# Designing an antibody Fv against an Arm DNA-binding domain

The target is an Arm DNA-binding domain-containing protein from Pseudomonadota.

Target sequence: MLNDAKLRGAKPRDKAYKLTDSHRLYLEVKPSGGKLWRWNYSYDGKQKSMNFGIYPMVSLLDARTKRDEAYAVLC

Starting Fv, with VH and VL each numbered sequentially: VH: DVQLVESGGGLVQPGGSRKLSCSASGFIFSYFSMHWVRQAPEKGLEWVAYIRSTGGRTYYADTVKGRFTISRDDPKNTLFLQMTSLRSEDTAMYYCVRLSLVDIEGRAAFWGQGTTLTVSS VL: DIVMTQATSSVPVTPGESVSISCRSSKSLVDYDGYNSLYWFLQRPGQSPQLLIYRGSNRHSGVPDRFSGSGSGTAFTLTISRLEAEDVGVYYCMQKNDYSVTFGAGTKLELK

All structures and binding effects described here come from computation, not measurement.

## The light-chain edge, CDR-H1 and CDR-H3

Problem: What does VL Y32M/R55T, in CDR-L1 and CDR-L2, do to the starting design?

Solution: Predicted binding is essentially unchanged, so the start remains the baseline. Methionine rests against target Leu36 and Ile54 as tyrosine did. Threonine gives up only the arginine's faint contact with target Met50.

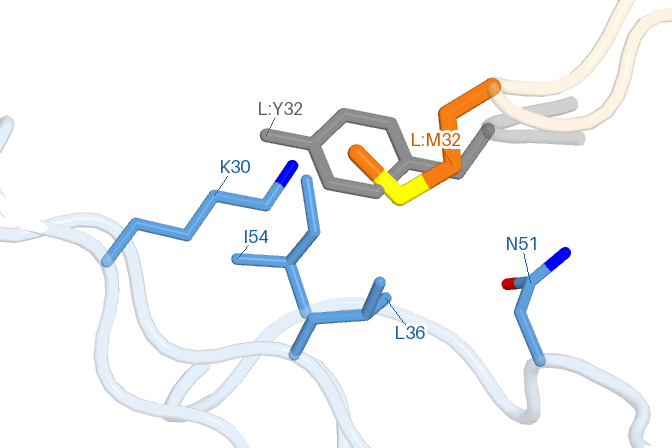
VL Y32M near target Leu36, Asn51 and Ile54, with the old side chain gray, the new one orange and target residues blue. Each close-up shows one of several predicted models, with close polar atoms joined by dashes; some don't hold up in repeat predictions, and the text doesn't count them.

Problem: VH F32S/A108G shrinks one residue each in CDR-H1 and CDR-H3. What follows?

Solution: The pair is predicted to strengthen binding and joins the baseline. Phenylalanine lay against Glu69, Ala72 and Val73 on a target helix, whereas serine only grazes Glu69. Glycine brushes Val73, where alanine had no steady contact. Meanwhile VH Ile28 reaches target Ala72, and VH Tyr31 adds target Asp68 and Tyr71. Less bulk may let CDR-H1 settle along the helix, though neither substitution can be credited alone.

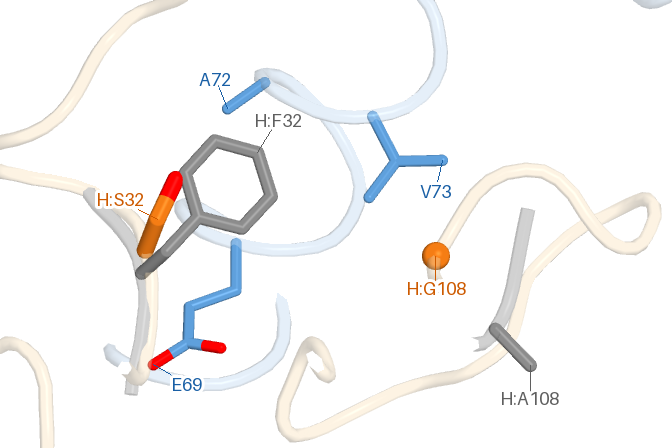
VH F32S/A108G with target Glu69, Ala72 and Val73.

Problem: How does VH L101H, in CDR-H3, fare?

Solution: The modelled interaction gets much weaker, and leucine stays. Histidine still touches target Lys66 and Glu69, but loses the contact with Thr65 and the backbone hydrogen bond to Glu69. VH Ser33 also loses its backbone bond to that glutamate, suggesting that the polar ring disturbs how both loops hold it.

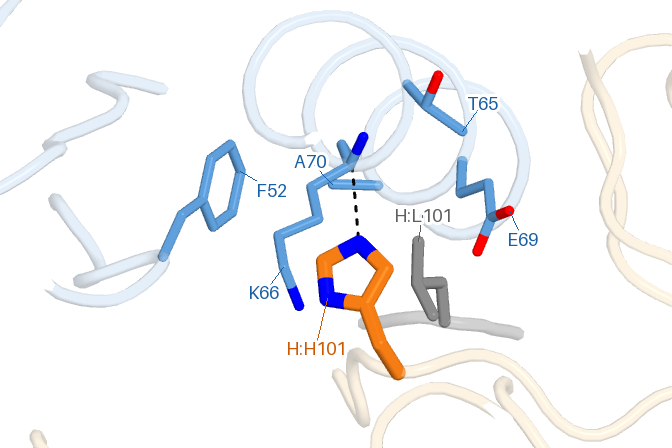
VH L101H with target Thr65, Lys66 and Glu69.

Problem: VH Y31K puts a positive charge in CDR-H1. What is the effect?

Solution: Predicted binding is about the same, and the baseline stands. Tyrosine lay against target Asp68, Tyr71 and Ala72. Lysine forms a salt bridge with Asp68 and keeps Ala72, so the charge pair may just offset the lost ring contact.

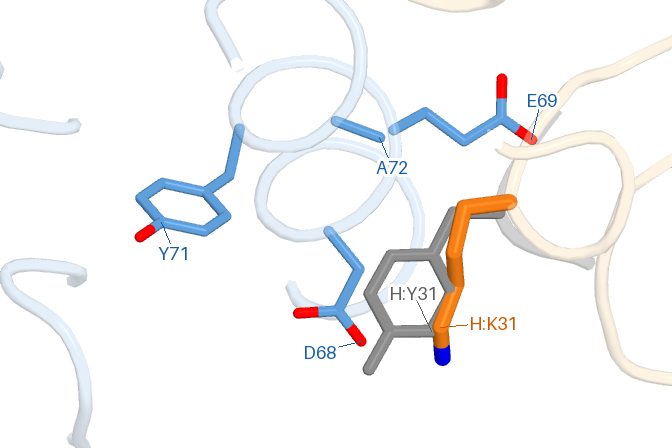
VH Y31K with target Asp68, Tyr71 and Ala72.

Problem: What happens when VL Y32G removes a CDR-L1 side chain?

Solution: The predicted effect is neutral, and the candidate is set aside. In this baseline the tyrosine touches target Met57, while glycine merely skims Leu36, Gly53 and Ile54. The ring appears dispensable.

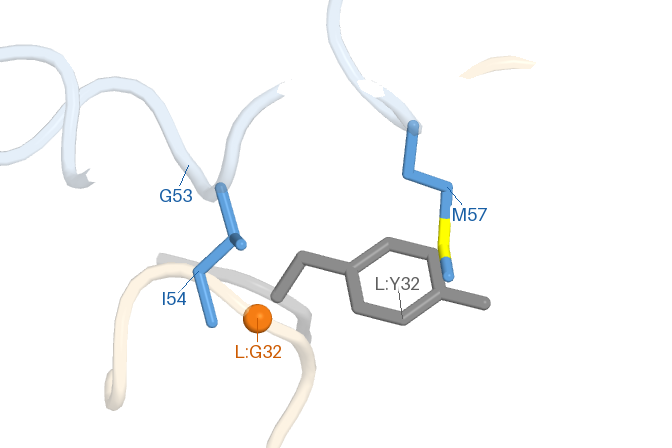
VL Y32G with target Gly53, Ile54 and Met57.

Problem: What comes of combining VH Y31M with VL Y35W, in CDR-L1?

Solution: Expected affinity hardly moves, and neither substitution is kept. Methionine retains target Asp68 and Ala72 but not Tyr71. Tryptophan loses VL Tyr35's contacts with target Met50 and Asn51, including a hydrogen bond to the Asn51 backbone. New bonds elsewhere, such as VL Asp31 to target Asn51, may compensate.

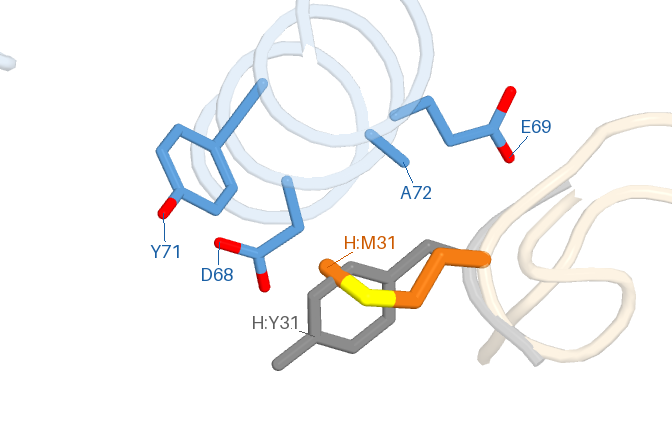
VH Y31M with target Asp68, Tyr71 and Ala72.

Problem: VH A109L enlarges a hydrophobic side chain near the end of CDR-H3. How does the design respond?

Solution: Predicted binding is improved, making this the baseline. Neither alanine nor leucine steadily touches the target, so direct contact cannot explain the gain. Elsewhere, VH Ser53 gains a backbone hydrogen bond to target Glu69, and CDR-L1 shifts its contacts toward target Asn51. Leucine may influence loop positioning, but that Ser53 bond also appeared in neutral candidates.

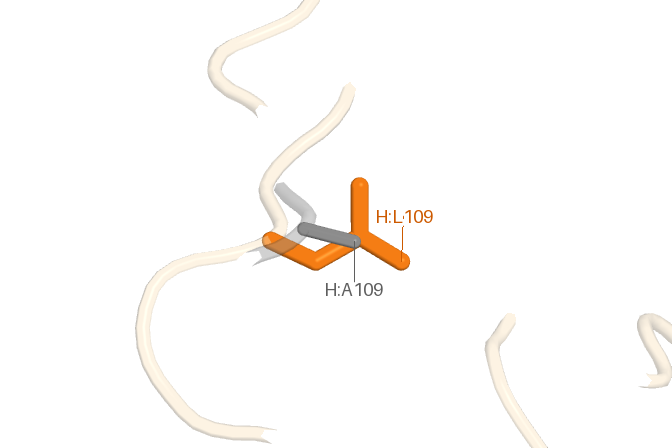
VH A109L, with no target residue close enough to be drawn.

Problem: With VH Leu109 in place, what does VH Y31K do?

Solution: It is now expected to enhance affinity and is carried forward. Lysine trades the tyrosine's contacts with target Asp68, Tyr71 and Ala72 for a salt bridge to the acidic Asp68. The same bridge formed earlier without benefit, so its value seems to depend on the surrounding loops.

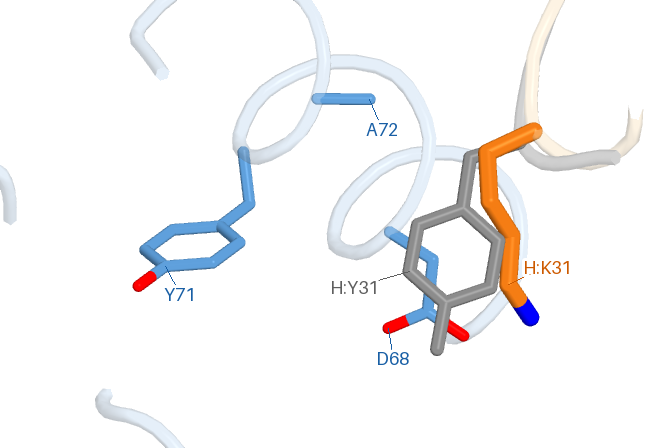
VH Y31K beside target Asp68, Tyr71 and Ala72.

## Around target Glu69, and CDR-L1

Problem: What results from VH S33N, a larger polar residue in CDR-H1?

Solution: Predicted binding is sharply reduced, so serine stays. Asparagine keeps both backbone and side-chain hydrogen bonds to target Glu69, but VH Ser53 loses its entire hold on that residue. The longer side chain probably crowds out its neighbour.

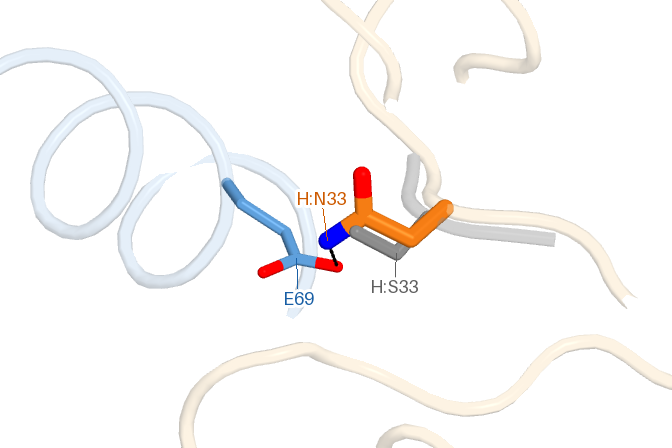
VH S33N with target Glu69.

Problem: How does VH S53K, in CDR-H2, fare together with VL Y32M?

Solution: The predicted effect is strongly negative, and both are dropped. Lysine lies against target Thr65 and forfeits serine's hydrogen bonds to Glu69. The salt bridge from VH Lys31 to target Asp68 and the bond from VH Thr54 to target Thr65 also vanish. Methionine keeps target Leu36 and Ile54 but loses Asn51. It was tolerated in an earlier pair, so lysine is the likelier cause, though it is not tested alone.

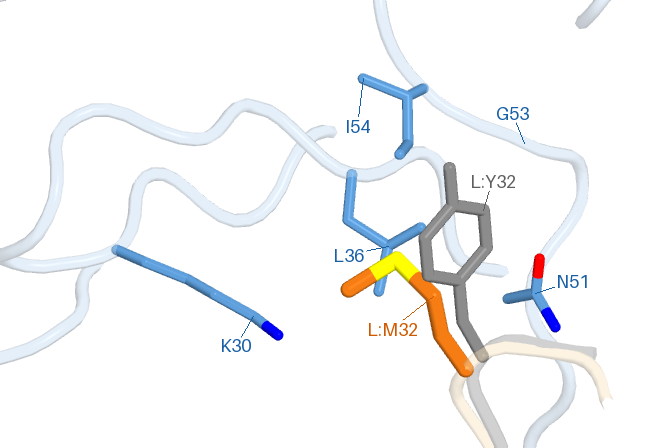
VL Y32M with target Leu36, Asn51 and Ile54.

Problem: VH L101T brings a hydroxyl into CDR-H3. What does that do?

Solution: It is predicted to weaken binding and is not adopted. Threonine preserves leucine's contact with target Lys66 and its backbone bond to Glu69, and even adds a side-chain bond to Glu69. However, VH Ser33 loses its backbone bond there, as it did with L101H. A polar residue at this position may upset the existing network.

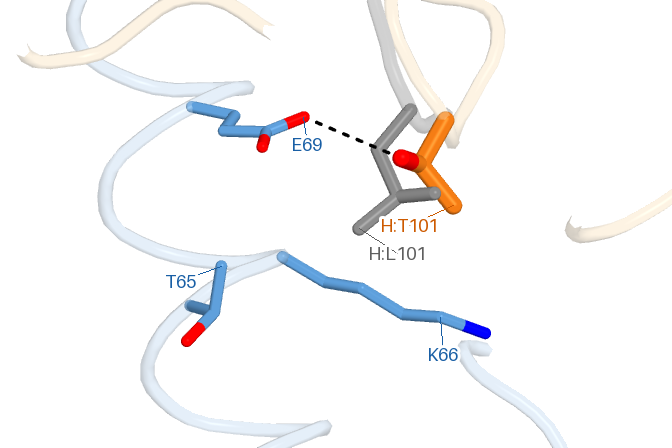
VH L101T with target Thr65, Lys66 and Glu69.

Problem: What is the effect of trimming CDR-L1 with VL Y32A?

Solution: The modelled interaction is about as strong as before, leaving the baseline in place. Tyrosine's contacts with target Leu36, Asn51 and Ile54 dwindle to a light touch on Asn51, again suggesting that the ring contributes little.

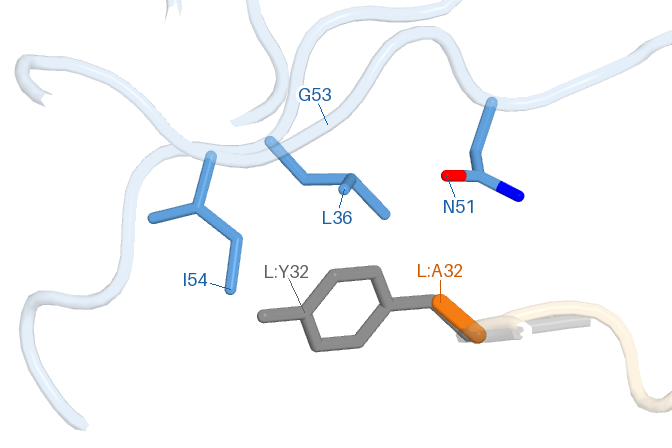
VL Y32A with target Leu36, Asn51 and Ile54.

Problem: VH S33H places an imidazole ring in CDR-H1. What follows?

Solution: Expected affinity falls steeply, and the candidate is discarded. Histidine bonds to target Glu69 as serine did and also presses against it, but VH Ser53 again loses all contact with the glutamate. Both larger replacements thus point to a shortage of room.

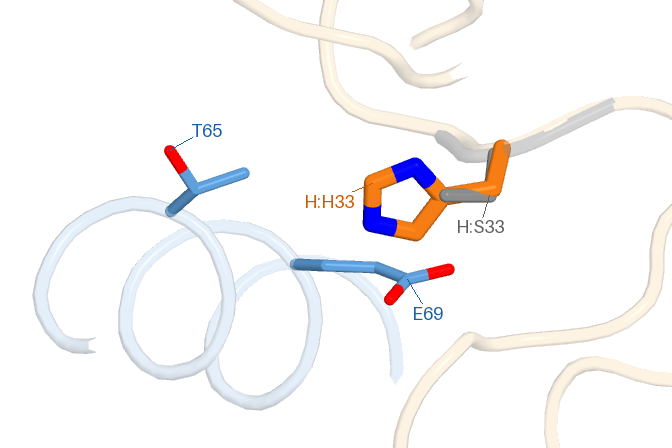
VH S33H with target Thr65 and Glu69.

## CDR-H2 and the tip of CDR-H3

Problem: What happens when VH R57Q removes a charge from CDR-H2?

Solution: Predicted binding is practically unchanged, and arginine is retained. Its salt bridge with target Asp62 gives way to a glancing contact. VH Arg52 still pairs with that aspartate, which may make a second bridge redundant.

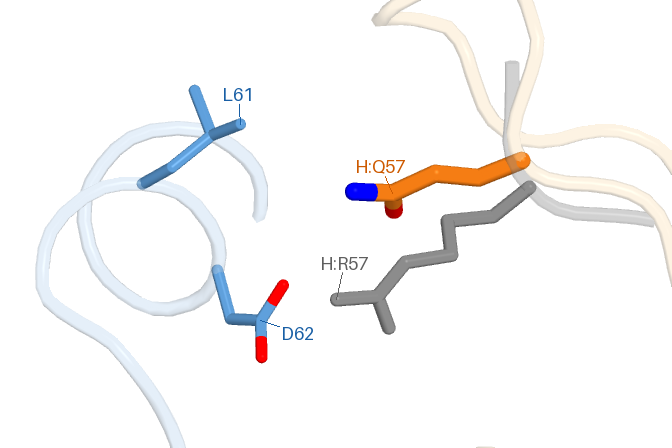
VH R57Q with target Leu61 and Asp62.

Problem: How does VH V102F/E105P, in CDR-H3, compare with the baseline?

Solution: The modelled interaction gets weaker, so the baseline holds. Valine sat against target Met50, Phe52, Lys66 and Ala70. Phenylalanine leaves Phe52 and Lys66 and reaches Trp39, Tyr41, Val73 and Leu74. Proline only grazes target Tyr43, losing glutamate's salt bridge to Lys48 and hydrogen bond to Tyr41. VH Leu101 also lets go of target Lys66 and Glu69. Added bulk, lost charge or proline's rigid backbone could each be responsible.

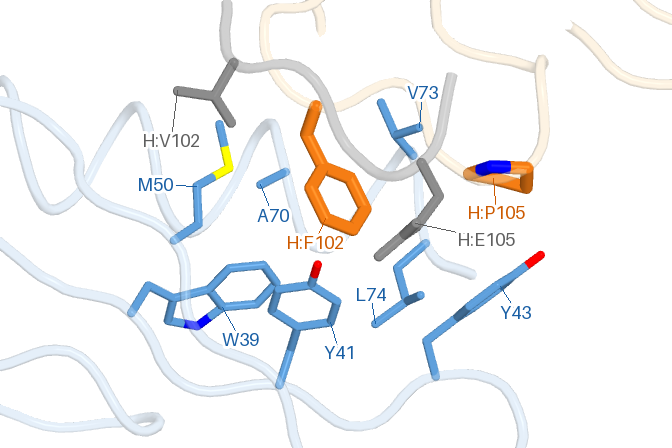
VH V102F/E105P with target Trp39, Tyr41, Tyr43, Met50 and Val73.

## What the target wants from a binder

The best design carries VH Y31K/F32S/A108G/A109L and is predicted to bind far better than the start, with a confidently modelled interface.

Final sequence: VH: DVQLVESGGGLVQPGGSRKLSCSASGFIFSKSSMHWVRQAPEKGLEWVAYIRSTGGRTYYADTVKGRFTISRDDPKNTLFLQMTSLRSEDTAMYYCVRLSLVDIEGRGLFWGQGTTLTVSS VL: DIVMTQATSSVPVTPGESVSISCRSSKSLVDYDGYNSLYWFLQRPGQSPQLLIYRGSNRHSGVPDRFSGSGSGTAFTLTISRLEAEDVGVYYCMQKNDYSVTFGAGTKLELK

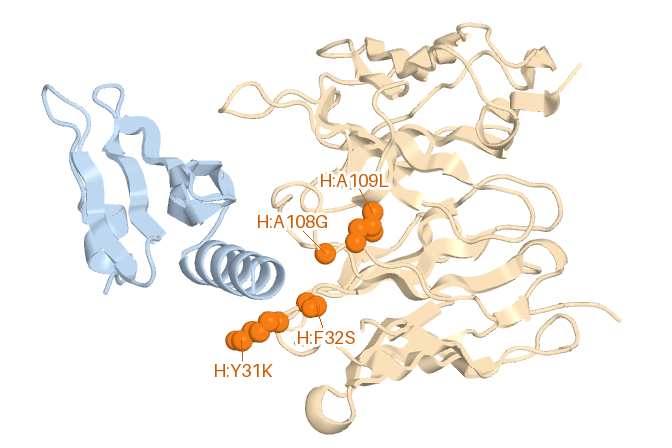
The final complex, with the target pale blue, the binder pale orange and side chains that differ from the start as orange spheres.

Above all, the predictions favor an intact hydrogen-bond network around target Glu69, supplied by small serines at VH 33 and 53 and the backbone of VH Leu101. They also favor VH Ser32 and Gly108 as a pair, leucine at VH 109 and, in that setting, lysine at VH 31 opposite target Asp68.

Aliphatic VH Val102 and Ile104 cover the hydrophobic patch around target Met50 and Ala70. Complementary charges surround them: VH Glu105 meets target Lys48, VH Arg52 meets target Asp62, and VL Asp33 and Asp98 meet target Arg38 and Lys66. These roles rest on modelled contacts, as none of these residues is varied alone.

VL 32 and VH 57 appear tolerant of change. The predictions argue against larger residues at VH 33, polar ones at VH 101 and, less certainly, lysine at VH 53. They also disfavor VH V102F/E105P. An added contact seems a poor trade whenever it loosens a neighbour's hold on target Glu69.